Interviewer: We have a 92-residue minibinder against a SpoIIAA-like protein from Thermosporothrix.

The target: MYSFNEEQWPIVSIHNDGETTLADMEEHIAFWERCLARQEPFGVLLTQNGEAQQSSKEVRALSNQWRLANKPRIAQYCAGMAMVTTSSKMLALYKPIAAMIARKSMGCPGQIFTSKEQARSWLMQHIERLTFLYTTRD

The starting design: MELVEILLRLIFEELGLDDEDRRYWITSARAFYRETERERERERERERERERDDPREEEIEILREFMLHLEPFYGPDLVDRIFRRFERAVRR

The predicted pose of the binder on its target:
């Protein structure tokens, strides 16, 4: 199940809690489509309760298919993705590879943090960098 | 040979990673394994369980958990293929 918050644009929040159904993933995709449709730089703050739960193969395939098909759009507007976790396992897993995975699967910078404050600061830096590139191109 | 090394070798074959990416995956897999093992140890102590019933099967389960976290990035078909190859290599 996903929760979304865009009230603090240009930083949007996505929270994952519990099992992800097909309908949940469709809402997640719809949220991404809404953010991308603004056609301006934004950053994503990711949180979850505990560790990610296994979803069905169909849900995972839908997610992967959408992300790969939309990688150029994501790279154009998403300035970065920052995960915040207190899980020692999640930190161990992602800290070495977050930048590589985000670049390869989403086309944008990525990082993992233990503090929302640090994550938001990092996101704002990347949003400002991407915004500068936009203003110098036009 | 450690089970994590066998799995990493298969990951590198299937994904075609360059040397820099390989180093990151080695670090990630070993760190995840270590932290998951510690978590299972603490859980056994809390529940007053004796030592592991099957240490080798526990190792395989930890590595299965690791691979499931990769599915969002590489897709379920590739991850399933890698892990099935791994299981064939290390199970009877």
């Amino acid at each position: 199940m996903y929760s979304f918050n865009e009230e603090q644009w240009p930083i949007v929040s996505i929270h994952n809690d519990g099992e992800t159904t097909l309908a949940d993933m469709e809402e997640h995709i719809a949220f991404w489509e809404r953010c991308l449709a603004r056609q301006e730089p934004f950053g994503v703050l990711l949180t979850q309760n505990g560790e990610a739960q296994q979803s069905s193969k169909e849900v995972r395939a839908l997610s992967n298919q959408w992300r790969l098909a939309n990688k150029p759009r994501i790279a154009q507007y998403c300035a970065g993705m920052a995960m915040v976790t207190t899980s020692s396992k999640m930190l161990a897993l992602y800290k070495p590879i977050a930048a590589m995975i985000a670049r390869k699967s989403m086309g944008c910078p990525g990082q993992i943090f233990t503090s929302k404050e640090q994550a938001r600061s990092w996101l704002m830096q990347h949003i400002e960098r991407l915004t500068f590139l936009y203003t110098t191109r036009d | 040979m450690e089970l994590v090394e066998i799995l990493l070798r298969l990951i590198f074959e299937e994904l075609g990673l360059d040397d820099e990416d390989r180093r990151y995956w080695i670090t990630s897999a070993r760190a995840f394994y270590r932290e998951t093992e510690r978590e299972r140890e603490r859980e056994r102590e809390r529940e007053r369980e004796r030592e592991r019933d099957d240490p080798r099967e526990e190792e395989i389960e930890i590595l299965r958990e690791f691979m499931l976290h990769l599915e969002p990035f590489y897709g379920p078909d590739l991850v399933d293929r890698i892990f099935r190859r791994f299981e064939r290599a290390v199970r009877r």

How does it sit?

Designer: Mainly on its second and third helices. Binder Trp25, Phe32, Phe66 and Phe73 cover a largely hydrophobic patch including target Leu93, Tyr94, Ile97, Met100 and Ile101. Around it, acidic side chains pair with target Lys57, Arg60 and Lys89. All structures and binding effects here are a model's predictions, not measurements.

Interviewer: Taking the best design so far as the template at each step, is p.Thr36Ser predicted to bind more strongly or more weakly?

Designer: Neither, so the template stays. Thr36, in helix 2, rests against target Lys89, which serine hardly reaches. That methyl group seems dispensable.

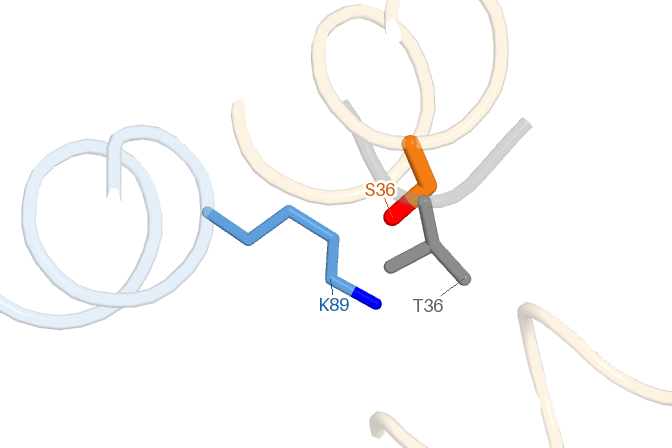
The p.Thr36Ser mutation beside target Lys89, with the old side chain gray, the new one orange and target residues blue. In every panel, a dashed line is a polar contact in that particular model; a bond that most other predictions lack is treated as absent in the text.

Interviewer: Is predicted binding lost with p.Tyr24Leu?

Designer: No, it's gained, and this becomes the template. Both side chains only graze target Pro96 and Ile97 from helix 2, so the contacts don't explain the gain.

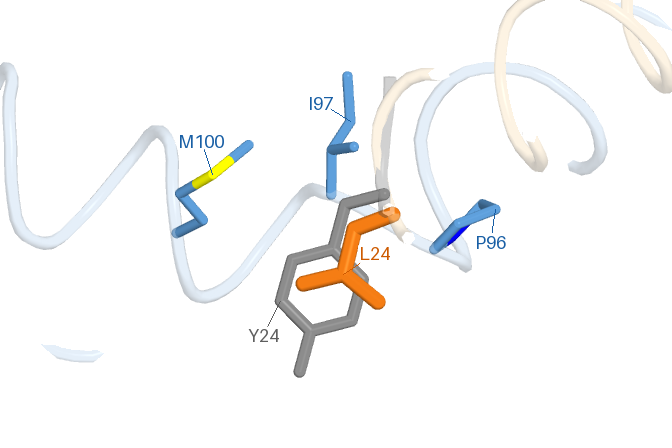
The p.Tyr24Leu mutation with target Pro96, Ile97 and Met100.

Interviewer: What's p.Asp21Glu/p.Glu71Asp/p.Val90Ala likely to do to binding?

Designer: Likely enhance it, and all three carry forward. In helix 2, the longer Glu21 keeps aspartate's contact with target Met100 and adds a salt bridge to Lys104. In helix 3, Asp71 retains the bridge to target Arg60, while binder position 90 stays off the interface. The new bridge is a plausible cause, but isn't isolated here.

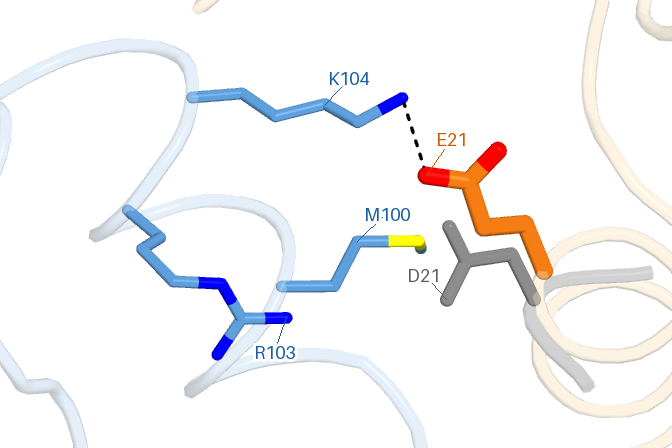
The p.Asp21Glu mutation with target Met100, Arg103 and Lys104.

Interviewer: Should we expect a stronger or weaker binder from p.Glu21Leu/p.Glu65Gln/p.Phe73Asn?

Designer: A far weaker one, with no reliable placement on the target, so it's discarded. Binder Glu21 and Glu65 give up the charges that pair with target Lys104 and Lys89. Phe73, lying against target Tyr94, Ile101 and Ser105, turns small and polar. Any of these could contribute.

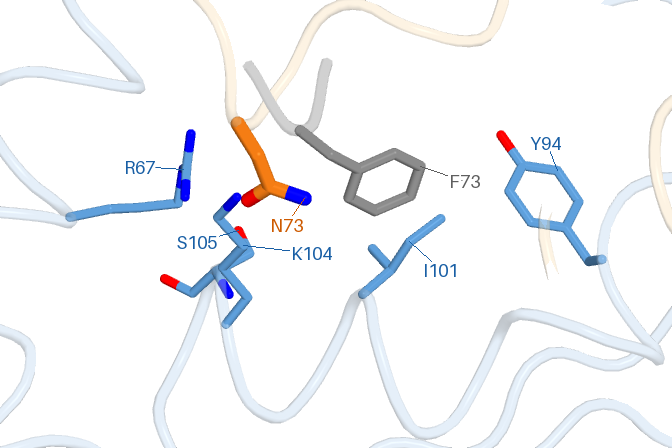
The p.Phe73Asn mutation with target Arg67, Tyr94, Ile101, Lys104 and Ser105.

Interviewer: Does p.Leu17Phe/p.Glu21Asn/p.Glu35Val cost any binding?

Designer: Yes, predicted binding declines, and the template stands. Neutral Asn21 still meets target Met100 but loses the Lys104 bridge, and loop position 17 stops brushing that lysine. Val35 keeps glutamate's contacts with target Ser88, Lys89 and Ala92, though binder Glu39 loses its Lys89 bridge. The mutations can't be separated here.

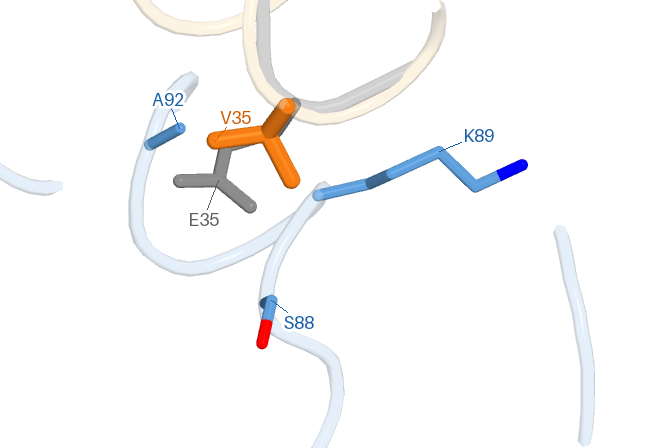
The p.Glu35Val mutation with target Ser88, Lys89 and Ala92.

Interviewer: What's the likely effect of p.Asp71Met?

Designer: Likely nothing, so Asp71 stays. Methionine lies against target Arg60 without the salt bridge. Either that bridge matters little or the packing compensates.

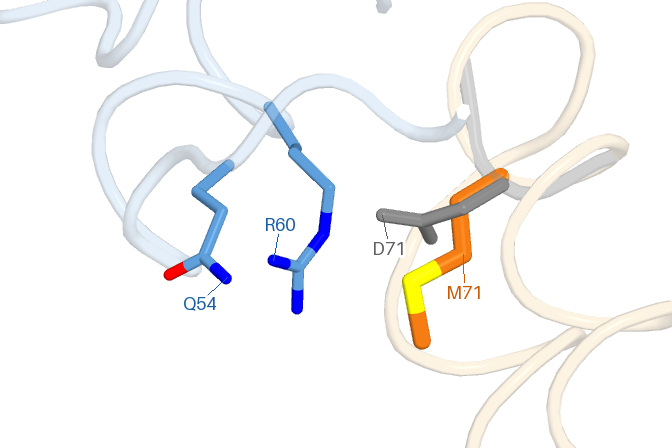
The p.Asp71Met mutation with target Gln54 and Arg60.

Interviewer: Is p.Glu21Ala modelled as stronger or weaker than the template?

Designer: Weaker, so we keep Glu21. Alanine loses the bridge to target Lys104 and scarcely reaches Met100. This lone mutation suggests that glutamate's reach, its charge or both matter.

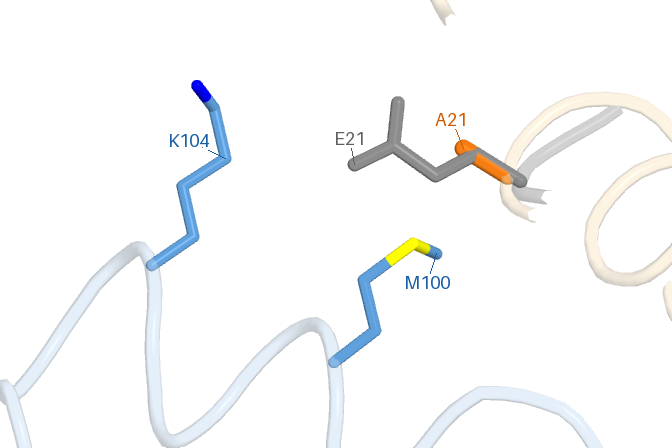
The p.Glu21Ala mutation with target Met100 and Lys104.

Interviewer: Is binding expected to fall with p.Phe32Ile?

Designer: Yes, sharply, and the model can't settle on a pose, so it's dropped. Phe32, in helix 2, lies against target Lys89 and Leu93. Isoleucine is hydrophobic too, but shorter and branched near the backbone, so it probably can't stand in for the flat ring.

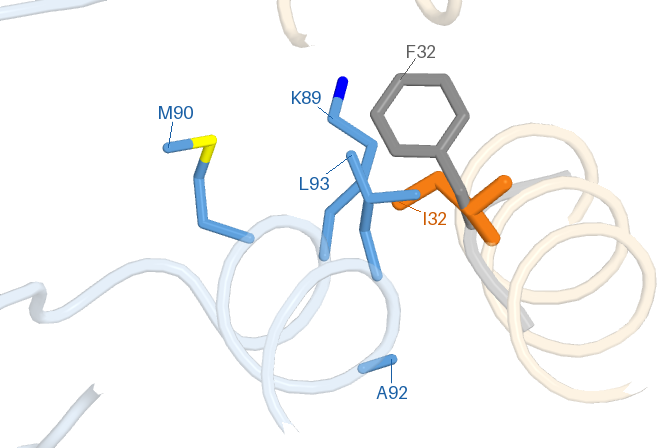
The p.Phe32Ile mutation with target Lys89, Met90, Ala92 and Leu93.

Interviewer: What is p.Ala31Met/p.Thr36Ser/p.Pro76Ser likely to do?

Designer: Likely nothing, and none is kept. Met31 meets target Ala92 as alanine does, and Ser36 again eases off Lys89. In the loop after helix 3, Ser76 trades proline's packing against target Lys57 and Arg60 for a hydrogen bond to Arg60. These positions seem tolerant, though effects could cancel.

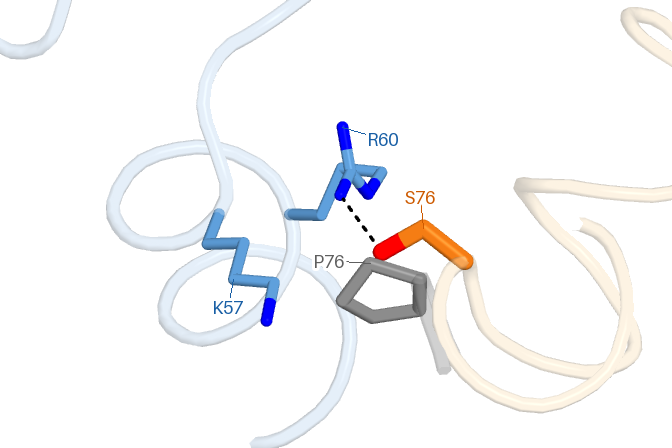
The p.Pro76Ser mutation with target Lys57 and Arg60, the old binder laid onto the new pose.

Interviewer: Which better describes p.Leu68Ile/p.His69Asn/p.Leu78Thr, stronger or weaker?

Designer: Stronger, by prediction, and it's the new template. In helix 3, Leu68 touches only target Gln54, whereas isoleucine also reaches Ala52 and Gln53. Asn69 gives up histidine's contact with target Ala52 but keeps Met90, Leu93 and the backbone hydrogen bond to Tyr94. Binder Asp71 gains a hydrogen bond to target Gln54, and position 78 stays off the interface. A closer fit along that target loop may explain it, though no mutation can be singled out.

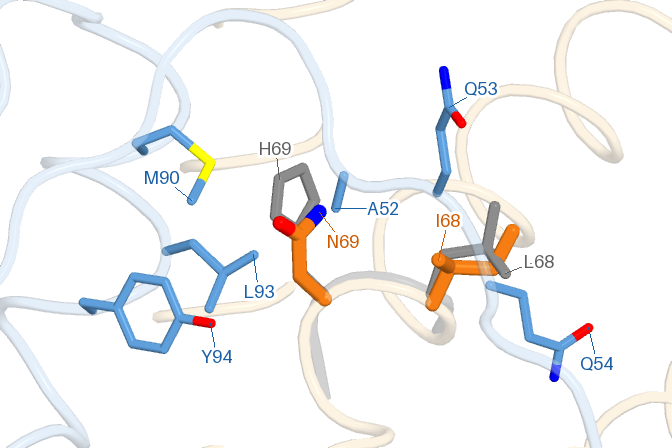
The p.Leu68Ile/p.His69Asn mutations with target Ala52, Gln53, Gln54, Met90, Leu93 and Tyr94.

Interviewer: Is binding lost with p.Phe32Tyr/p.Glu35Val/p.Arg92Asn?

Designer: No, it's predicted to hold, and the template is unchanged. Tyr32 keeps the ring against target Lys89 and Leu93, Val35 adds contact with Ala92, and binder position 92 has no steady partner. Binder Glu39 and Glu65 both lose their bridges to target Lys89, apparently at little cost.

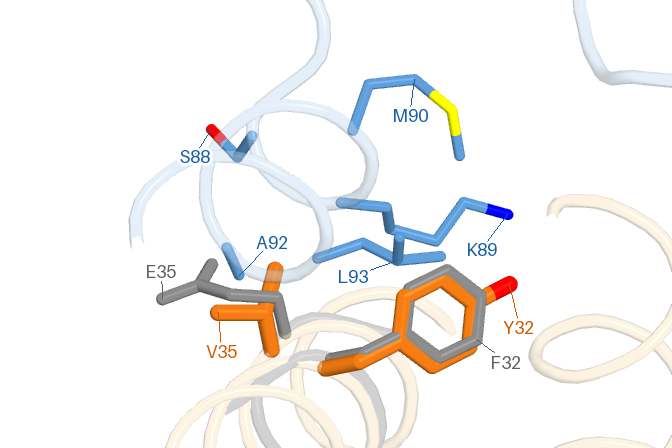
The p.Phe32Tyr/p.Glu35Val mutations with target Ser88, Lys89, Met90, Ala92 and Leu93.

Interviewer: And what's p.Phe32Tyr likely to do alone?

Designer: Likely nothing, so Phe32 stays. The ring again covers target Lys89 and Leu93, while binder Glu65 loses its bridge. Given isoleucine's result, aromatic shape seems to be what counts.

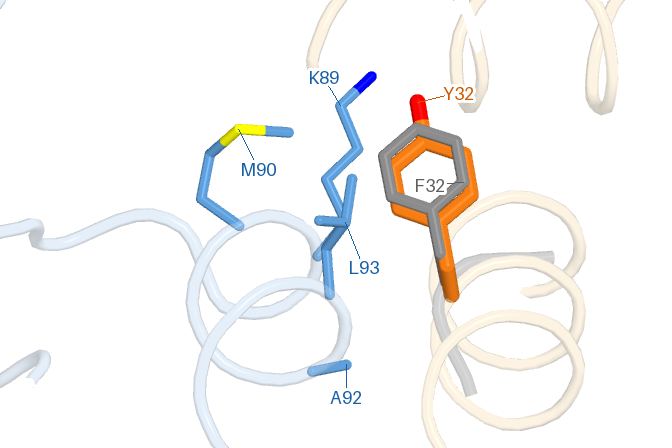
The p.Phe32Tyr mutation with target Lys89, Met90, Ala92 and Leu93.

Interviewer: Does p.Glu35Thr/p.Glu65Asn/p.Phe73Met give a stronger or weaker predicted binder?

Designer: A much weaker one, in a shifted pose, and it's set aside. Thr35 loses target Ser88, Asn65 leaves the interface, and Met73 keeps Ile101 but loses Tyr94 and Ser105. Since the Glu65 bridge seems expendable, I suspect the missing ring at 73, but that's an inference.

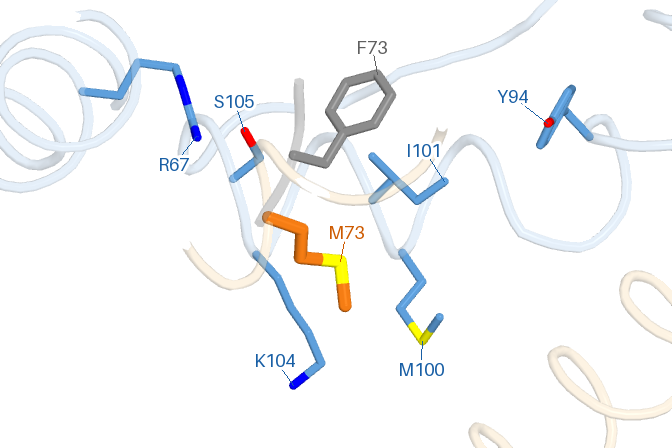
The p.Phe73Met mutation with target Arg67, Tyr94, Met100, Ile101, Lys104 and Ser105.

Interviewer: Does modelled binding drop with p.Val4Ile/p.Thr27Ile/p.Phe32Tyr?

Designer: No, it's preserved, and the template remains. Position 4, in helix 1, is off the interface, and Tyr32 keeps its usual partners. In helix 2, Ile27 meets target Pro96 as threonine does, so the extra hydrophobicity seems to add little.

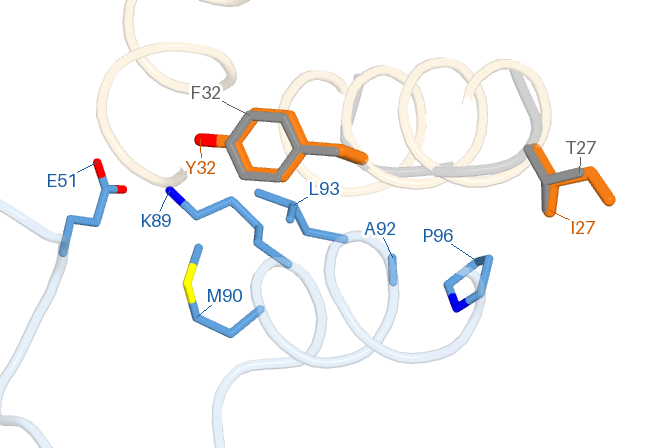
The p.Thr27Ile/p.Phe32Tyr mutations with target Glu51, Lys89, Met90, Ala92, Leu93 and Pro96.

Interviewer: What's p.Asp54Thr likely to do to binding?

Designer: Likely diminish it, so Asp54 stays. Neither side chain at this binder loop position steadily touches the target, leaving the loss unexplained by contacts.

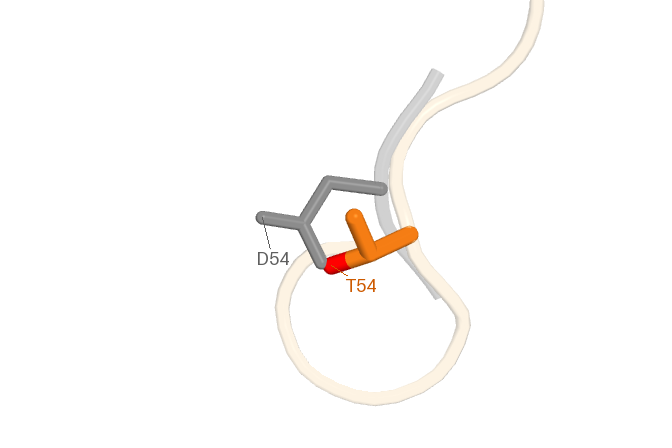
The p.Asp54Thr mutation, with no target residue close enough to draw.

Interviewer: Is p.Ala29Val expected to be stronger or weaker?

Designer: Neither, and it isn't kept. Although it sits in helix 2, neither alanine nor valine engages the target there.

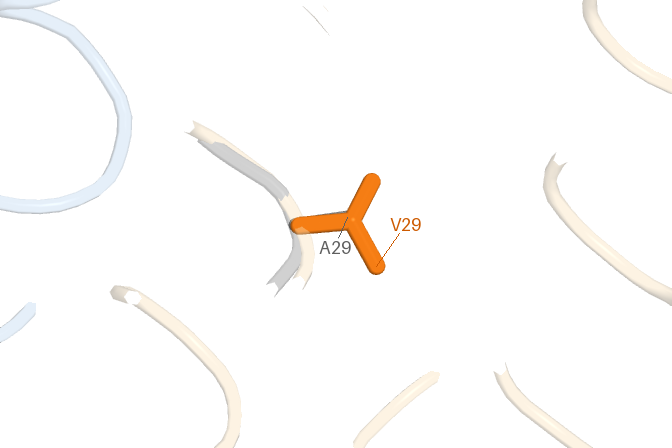
The p.Ala29Val mutation, with no target residue close enough to draw.

Interviewer: Is binding lost with p.Glu35Val alone?

Designer: No, it's predicted to be preserved, and the template stays. Valine keeps target Ser88 and Lys89 and adds Ala92, while binder Glu39 loses its bridge. That points to position 21 or 17 as the likelier cause of the earlier decline with p.Leu17Phe/p.Glu21Asn/p.Glu35Val.

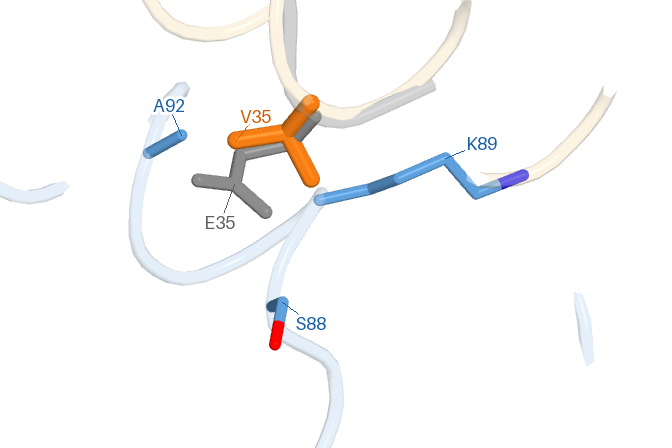
The p.Glu35Val mutation with target Ser88, Lys89 and Ala92.

Interviewer: Which design comes out best overall?

Designer: The one carrying p.Asp21Glu/p.Tyr24Leu/p.Leu68Ile/p.His69Asn/p.Glu71Asp/p.Leu78Thr/p.Val90Ala. It's predicted to bind far better than the start, with a confidently modelled interface.

Its sequence: MELVEILLRLIFEELGLDDEERRLWITSARAFYRETERERERERERERERERDDPREEEIEILREFMINLDPFYGPDTVDRIFRRFERAARR

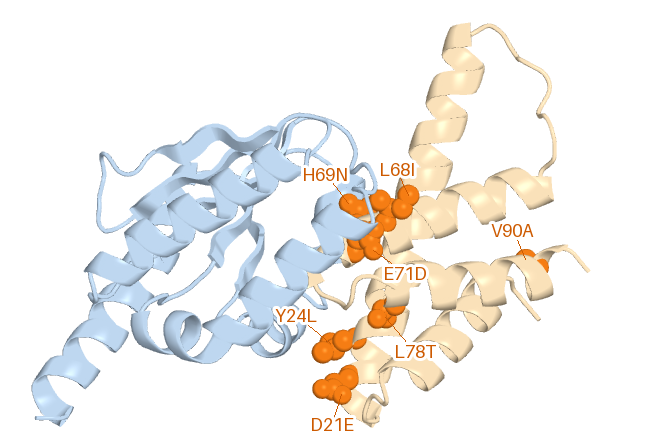
The whole final complex, target pale blue and binder pale orange, with side chains that differ from the start as orange spheres.

Interviewer: So what does this target want from a binder?

Designer: The predictions favor an aromatic ring at binder position 32, phenylalanine or tyrosine, against target Lys89 and Leu93, and glutamate at 21, reaching Met100 and Lys104. They also favor keeping Phe73 against target Tyr94 and Ile101, although it never changes alone. Leucine does better than tyrosine at 24, and Ile68, Asn69 and Thr78 help as a set, with the first two at the interface.

Salt bridges aren't equally valuable: those from binder Glu39, Glu65 and Asp71 can go with little predicted change. Positions 27, 29, 31, 35, 36 and 76 look tolerant. The predictions argue against replacing either ring with a nonaromatic side chain, shortening or neutralizing Glu21, or assuming that a residue away from the interface, like binder Asp54, is free to change.